Side-chain swaps in a minibinder against Branchiostoma NATD1

The target was protein NATD1 from Branchiostoma, or possibly one domain of it: MAIVRPLVGGVANWRGVLRRYSTVEAFMSSLMASGEGGMPVVGHDKLKKEFYIRMERESTEKAILQYDMYRKGYVDFYHTFVPEVYRGKGLAKHLAKAALDYAVEEDLKMKLTCTYLQKYAKDNPLPQYQERIVPT

The starting design was a 73-residue minibinder: NEEKKEIAALILFIAATLFLEYQAIREKVEEDYKKAKSPEEKERRKKERRMVYRMMRMLMNMMAMAMQMLNRQ

A model of the two together, with the target as the first chain:
Amino acid sequence: MAIVRPLVGGVANWRGVLRRYSTVEAFMSSLMASGEGGMPVVGHDKLKKEFYIRMERESTEKAILQYDMYRKGYVDFYHTFVPEVYRGKGLAKHLAKAALDYAVEEDLKMKLTCTYLQKYAKDNPLPQYQERIVPT
Amino acid sequence: NEEKKEIAALILFIAATLFLEYQAIREKVEEDYKKAKSPEEKERRKKERRMVYRMMRMLMNMMAMAMQMLNRQ
Repeated sequence: MAIVRPLVGGVANWRGVLRRYSTVEAFMSSLMASGEGGMPVVGHDKLKKEFYIRMERESTEKAILQYDMYRKGYVDFYHTFVPEVYRGKGLAKHLAKAALDYAVEEDLKMKLTCTYLQKYAKDNPLPQYQERIVPT
Repeated sequence: NEEKKEIAALILFIAATLFLEYQAIREKVEEDYKKAKSPEEKERRKKERRMVYRMMRMLMNMMAMAMQMLNRQ
């Protein structure tokens, strides 16, 4: 399959268009080269209070990150589980990012009971994450 | 088929372009939040941040779904 090439139209600076195209092309190439788990669809089931990734649509296996809204304005991310068949694909980091971003989006304080998320937050010390972390 | 894959490739390109633009917008919004001096301004910046995070999450899932369609046999 040929990658769709952008068409230049109405832009005053063609060098700027070429640079922007190259950046998007490089980003897309990186995504396509990642292999399994490079950029999975991350679902959010608010009834079950979990984020999940299913590598195959009909599979019963899913990687999950579970939480509890134990107090108004507070969330406890308490459990991350990746099935053995999905190990080594980096799925947990995608679940963690989705969870922490959700806490920022909804302006929630967050307790990181899950030890994976404690490590993730240390490895990704964004101010918007750090300012909302509460003691476990 | 090829028609569906051509559509998925277009969707991927559009979503990726917007995602990268929104990454830059997110950095600006976070900077503005950090610089905000009044509670009223902080609340305004929080609403902007919420919108940006929601858009980026939607774009990420659009890219993921488009890539799944491109990888189908």

The site had a largely hydrophobic part and a charged part. The binder's first helix lay against target Y21, T23, V24, F27 and M28. Its second helix ran from the acidic surface around target D101, E105, E106 and D107 to the loop at target M39 through V42, and on to target L31 and M32. All structures and outcomes described here came from computational prediction, and real binding may differ.

The first candidate was L20E, in the binder's first helix. With it in place, the binder was predicted to bind far worse than the starting design. The leucine had rested against target T23, V24 and F27, whereas the glutamate only grazed target V4, with the binder in a different pose. Burying a carboxylate against a mostly nonpolar surface is costly, which probably made the original arrangement unfavorable.

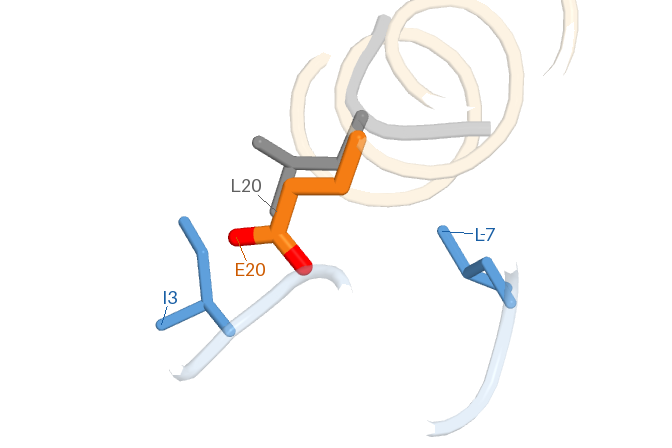
L20E near target I3 and L7, with the old binder laid onto the new pose, the old side chain in gray, the new one in orange and target residues in blue. The close-ups each come from a single predicted structure, whose polar contacts are dashed; the text goes by what most predictions agree on, which may be fewer bonds.

With Y33P, also in the first helix, the modelled complex seemed much more loosely bound. The tyrosine had made only glancing contact with target E131, yet the proline candidate had no reliable placement on the target. Proline lacks the backbone NH that a helix uses for hydrogen bonding, so a distorted helix was a likelier cause than the lost contact.

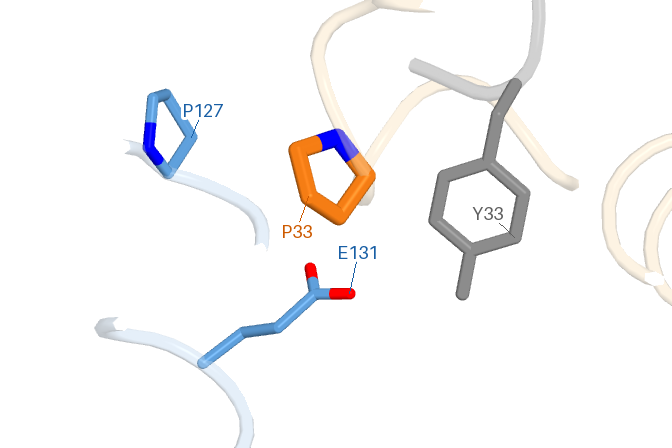
Y33P beside target P127 and E131, with the variant laid onto the earlier design's pose.

E30M sent predicted binding sharply down from the starting design. Binder E30 had lain against target Q128, and with methionine there the binder could not be placed with confidence. A polar, charged side chain may suit this spot beside a glutamine better than a hydrophobic one, though that contact alone hardly explained so large a drop.

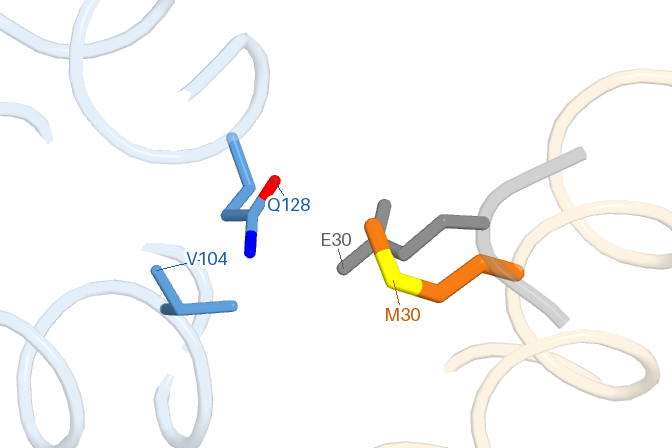
E30M with target V104 and Q128.

Introducing R54E into the second helix gave looser predicted binding. The arginine had leaned on target E105 and formed salt bridges with E105 and E106. The glutamate still touched E105, but now set negative charge beside negative charge. An unfavorable approach between binder R72 and target R57 also disappeared, but trading attraction for repulsion at the acidic patch presumably mattered more.

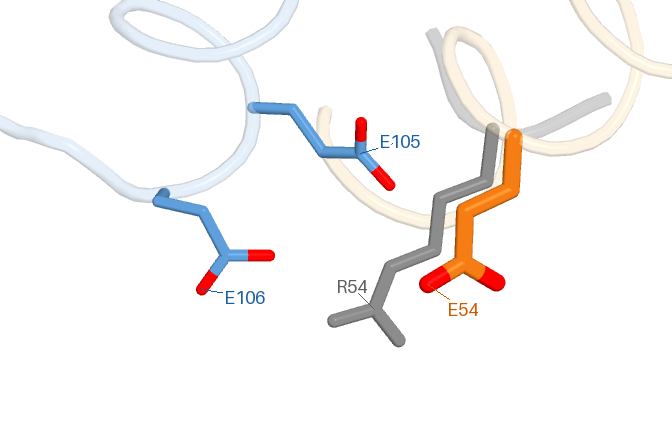
R54E with target E105 and E106.

With Y53H in place, the binder was expected to hold the target far less well. The tyrosine, in the second helix, had sat against target D101, V104 and E105 while hydrogen bonding to target Q128. The histidine candidate yielded no trustworthy pose. Its smaller, more polar ring probably could neither cover the same surface nor reach the glutamine.

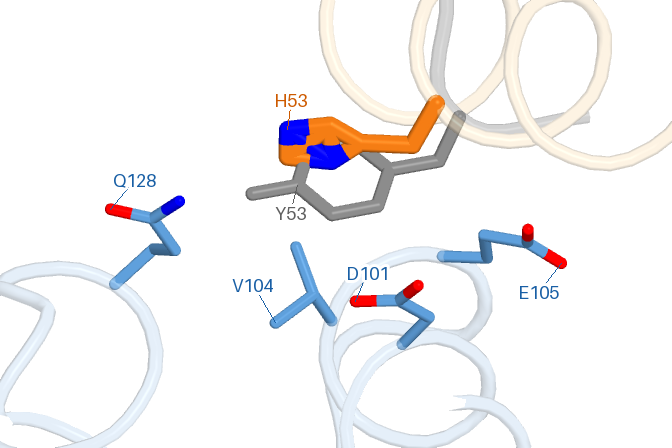
Y53H with target D101, V104, E105 and Q128.

With E6K, near the start of the first helix, the predicted complex seemed far looser. The glutamate had only brushed target M1. The lysine found no lasting partner, and the binder took a different pose. Charge reversal was one possible cause, since acidic residues tend to stabilize the beginning of a helix, but the contacts did not account for the result.

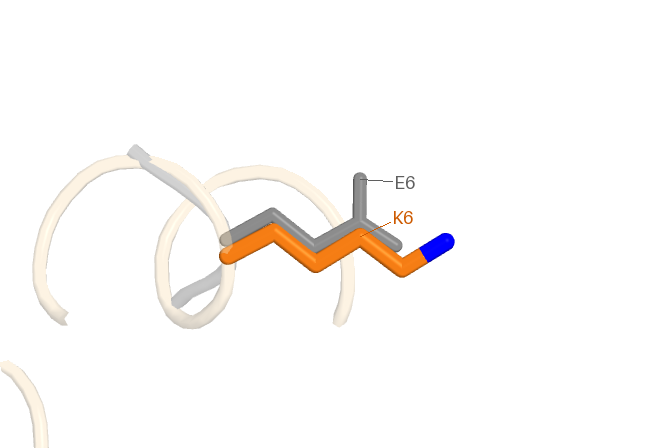
E6K, with the old binder laid onto the new pose and no target residue close enough to draw.

E6L, at the same position, brought computed binding far below that of the starting design. The light touch on target M1 was again lost, the leucine made no stable contact, and the pose changed. Because a neutral replacement fared as poorly as a positive one, the shared loss of glutamate was a better explanation than the added positive charge. Why it mattered so much remained unclear.

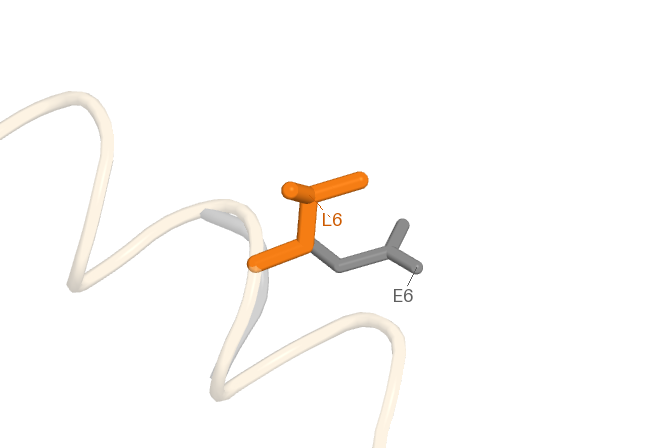
E6L, with the old binder laid onto the new pose and no target residue near enough to show.

Introducing K34R into the first helix gave tighter predicted binding. The lysine had made no consistent contact with the target, while the arginine just reached target P127. Arginine keeps the positive charge and offers a longer side chain with a flat end that can lie against a proline ring, although so faint a contact was a thin explanation. The like-charge approach between binder R72 and target R57 also went away. K34R was carried forward, making this the best design so far.

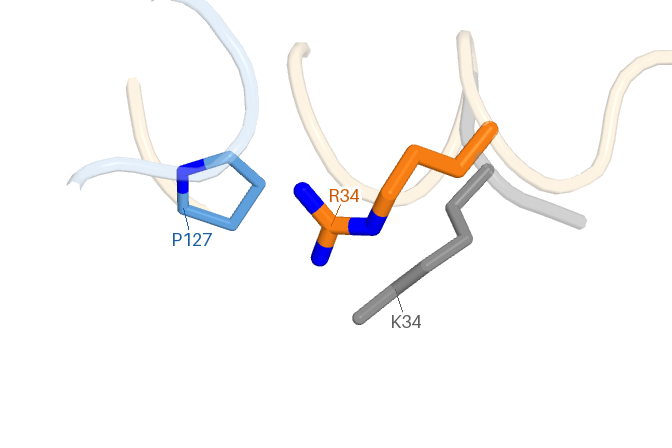
K34R with target P127.

With A24E added to the binder's first helix, predicted binding was about the same as for the best design so far. Neither alanine nor glutamate kept steady contact with the target, so the new charge probably stayed in solvent. Elsewhere, binder M65 settled against target V41 without evident benefit. The swap was not kept.

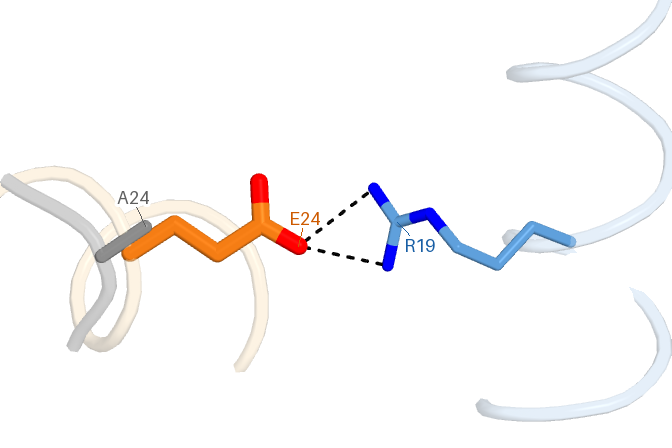
Binder A24E with target R19.

With Q68A, near the end of the second helix, the modelled complex seemed much more weakly bound. The glutamine had skimmed target P40 and V41, whereas the alanine had no regular contact and the binder moved to another pose. Glutamine may have helped seat this end of the helix against the loop, but its light contacts did not explain the size of the loss.

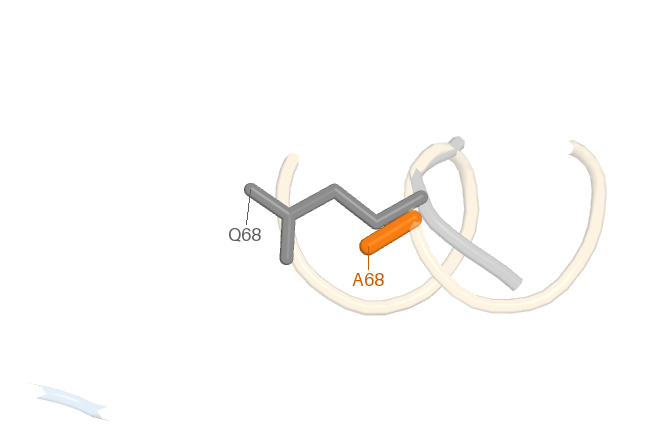
Q68A, with the old binder laid onto the new pose and no target residue close enough to draw.

F13Y, in the first helix, left predicted binding roughly level with the best design so far. Tyrosine lay against target Y21, V24 and M28, just as phenylalanine had. The ring was preserved and the added hydroxyl gained no hydrogen bond to the target, which fitted the neutral result. Phenylalanine stayed.

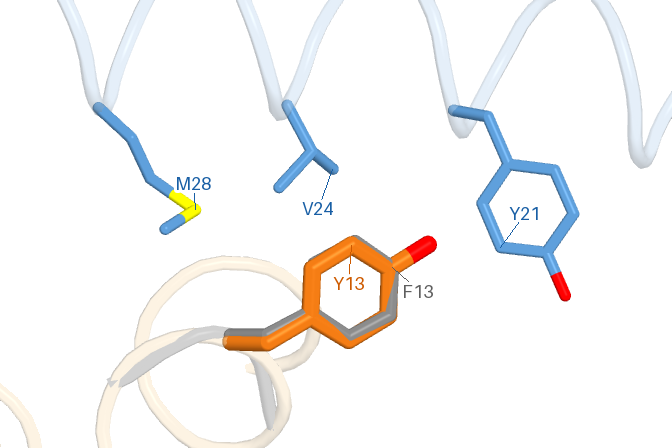
F13Y with target Y21, V24 and M28.

Introducing M65E into the second helix held computed binding about steady. The methionine had been at the very edge of contact with target V41, and the glutamate rested against it more fully. Unlike binder position 20, this spot tolerated a charge beside a hydrophobic residue, perhaps because the carboxylate could remain in water. The swap was not adopted.

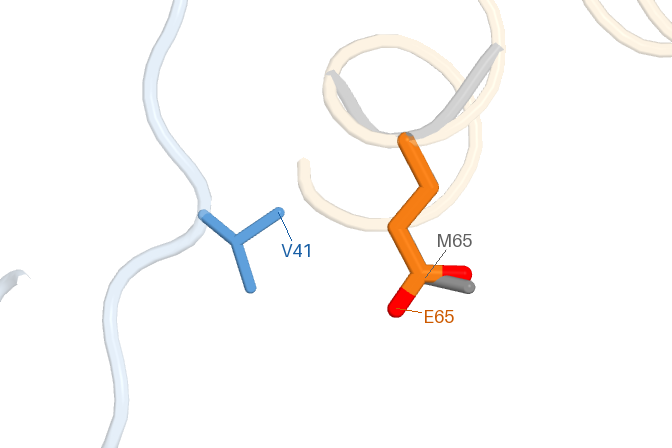
M65E with target V41.

With M60R in place in the second helix, the binder was predicted to bind better than the best design so far. The methionine had lain against target M39 and K97. The arginine gave up K97 but kept M39, and added hydrogen bonds to the backbone of target P40 and to target H94. Its nonpolar stem could do much of methionine's job while its tip reached polar partners, which probably explained the gain. Nearby, binder M65 closed onto target V41 and binder A64 lost contact with target P40. M60R was carried forward alongside K34R.

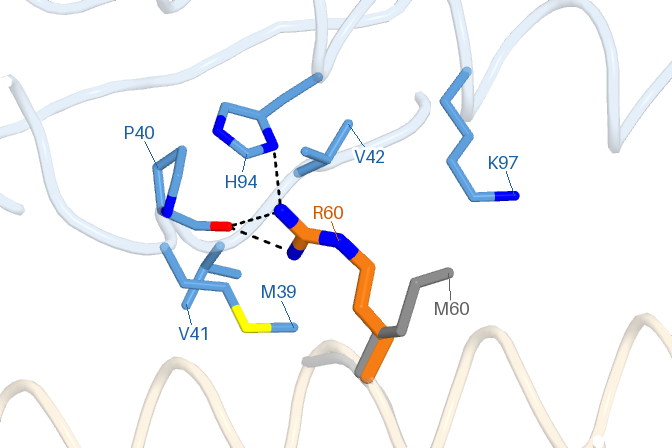
M60R with target M39, P40, V41, V42, H94 and K97.

With M67Y, further along that helix, the modelled complex seemed about as tightly bound as the K34R and M60R design. Methionine had contacted target L31, M32 and M39. Tyrosine kept L31 and M32 but exchanged M39 for G38. The patch apparently accommodated either a flexible chain or a ring, with no clear advantage to the ring, and methionine was retained.

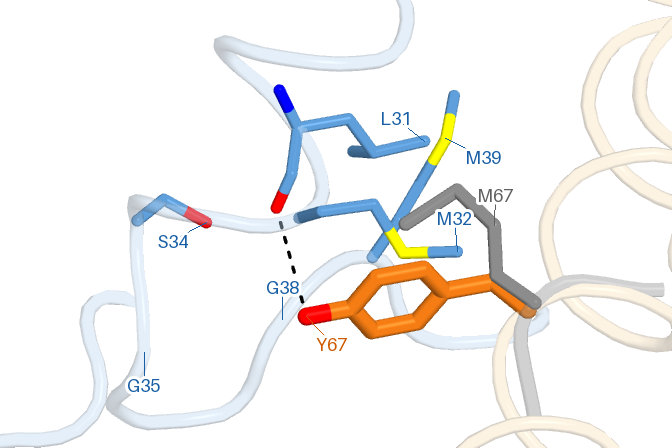
M67Y with target L31, M32, G38 and M39.

Y53F moved predicted binding down from the best design so far. Phenylalanine preserved the contacts with target D101, V104 and E105, but lost the hydrogen bond to target Q128. Since only the hydroxyl was removed, that bond was the likely source of the difference. The drop was smaller than with histidine in the earlier background, suggesting that the six-membered ring and its hydroxyl each contributed.

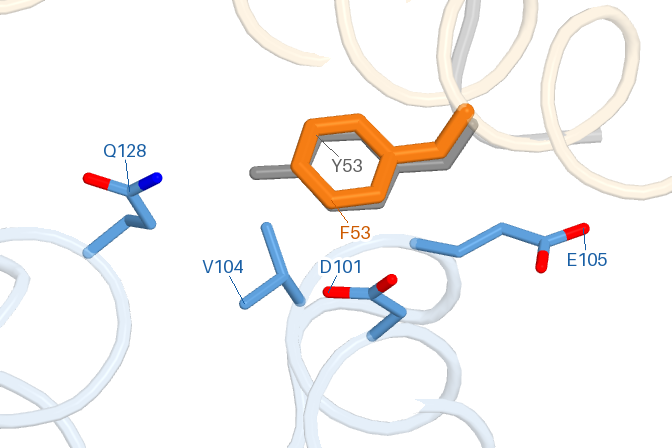
Y53F with target D101, V104, E105 and Q128.

Introducing F13G left expected binding about unchanged. The phenylalanine's contacts with target Y21, V24 and M28 shrank to a faint touch on M28. Removing a ring and putting glycine into a helix would ordinarily carry a cost, so the contacts did not explain this outcome. Together with F13Y, it suggested that the prediction depended little on this side chain. The swap was not kept.

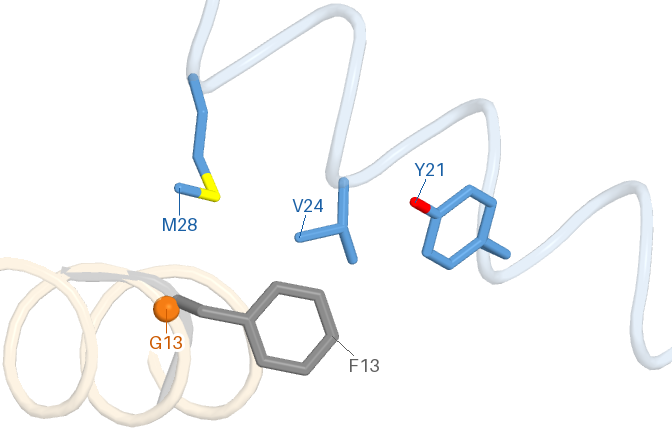
F13G with target Y21, V24 and M28.

With M65L in place, the binder was predicted to bind much as the best design so far did. Leucine sat against target V41, as methionine now did. With methionine, glutamate and leucine all giving similar results, this looked like a permissive position at the rim of the interface. Methionine stayed.

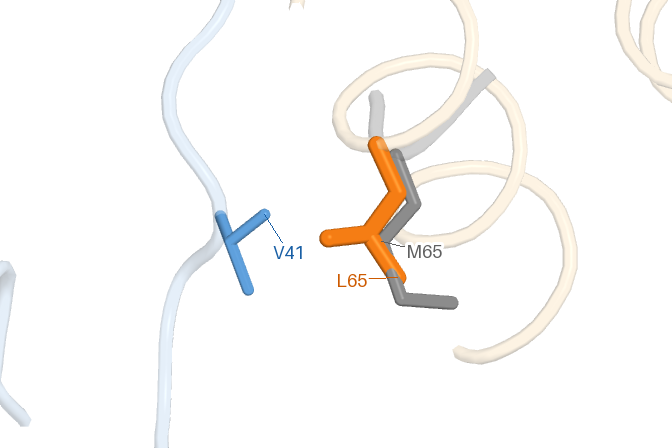
M65L with target V41.

With T17S, in the first helix, the computed complex seemed about as tightly bound as before. Threonine had pressed against target V24, while serine, lacking the methyl group, only grazed it. That contact apparently contributed little, perhaps because binder F13 and L20 also covered the valine. This swap was not retained.

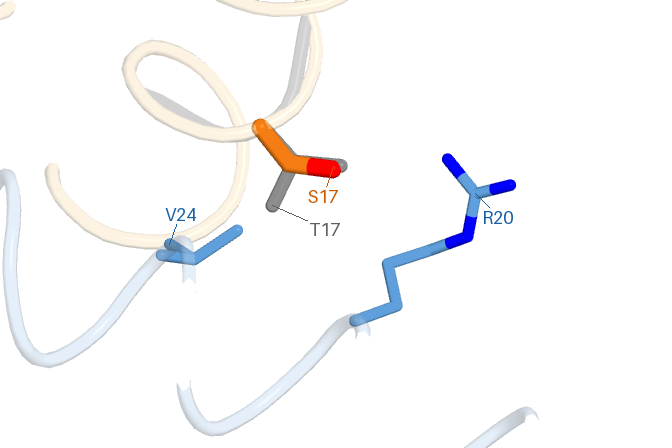
T17S with target R20 and V24.

The best design overall carried K34R and M60R. It had a confidently modelled interface and was predicted to bind far better than the starting design.

Its sequence was: NEEKKEIAALILFIAATLFLEYQAIREKVEEDYRKAKSPEEKERRKKERRMVYRMMRMLRNMMAMAMQMLNRQ

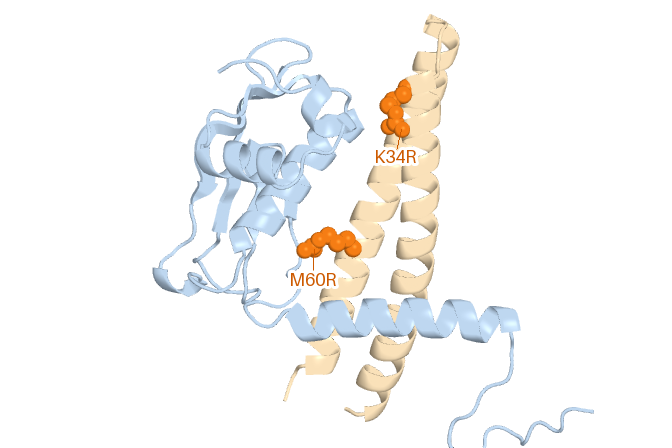
The whole final complex, with the target in pale blue, the binder in pale orange and the side chains that differ from the start as orange spheres.

Against this target, the predictions favored a hydrophobic contact on one side of the site and well-placed polar groups on the other. Binder position 20 called for a nonpolar side chain such as leucine against target T23, V24 and F27. Position 53 did best with tyrosine, which covered target D101, V104 and E105 and hydrogen bonded to Q128. Position 54 favored a positive charge facing target E105, within a basic stretch whose untested K46, R49, R50 and R57 also formed salt bridges. Arginine was preferred at position 60, where it combined contact with target M39 and hydrogen bonds to P40 and H94, and, for less clear reasons, at position 34 near target P127.

The predictions disfavored acidic residues at binder positions 20 and 54, proline at helical position 33, and histidine or phenylalanine at 53. They also favored keeping binder E6, E30 and Q68, whose modest contacts understated the cost of replacing them. Binder positions 13, 17, 24, 65 and 67 accepted the swaps tried with little predicted change, and so appeared to offer the most freedom.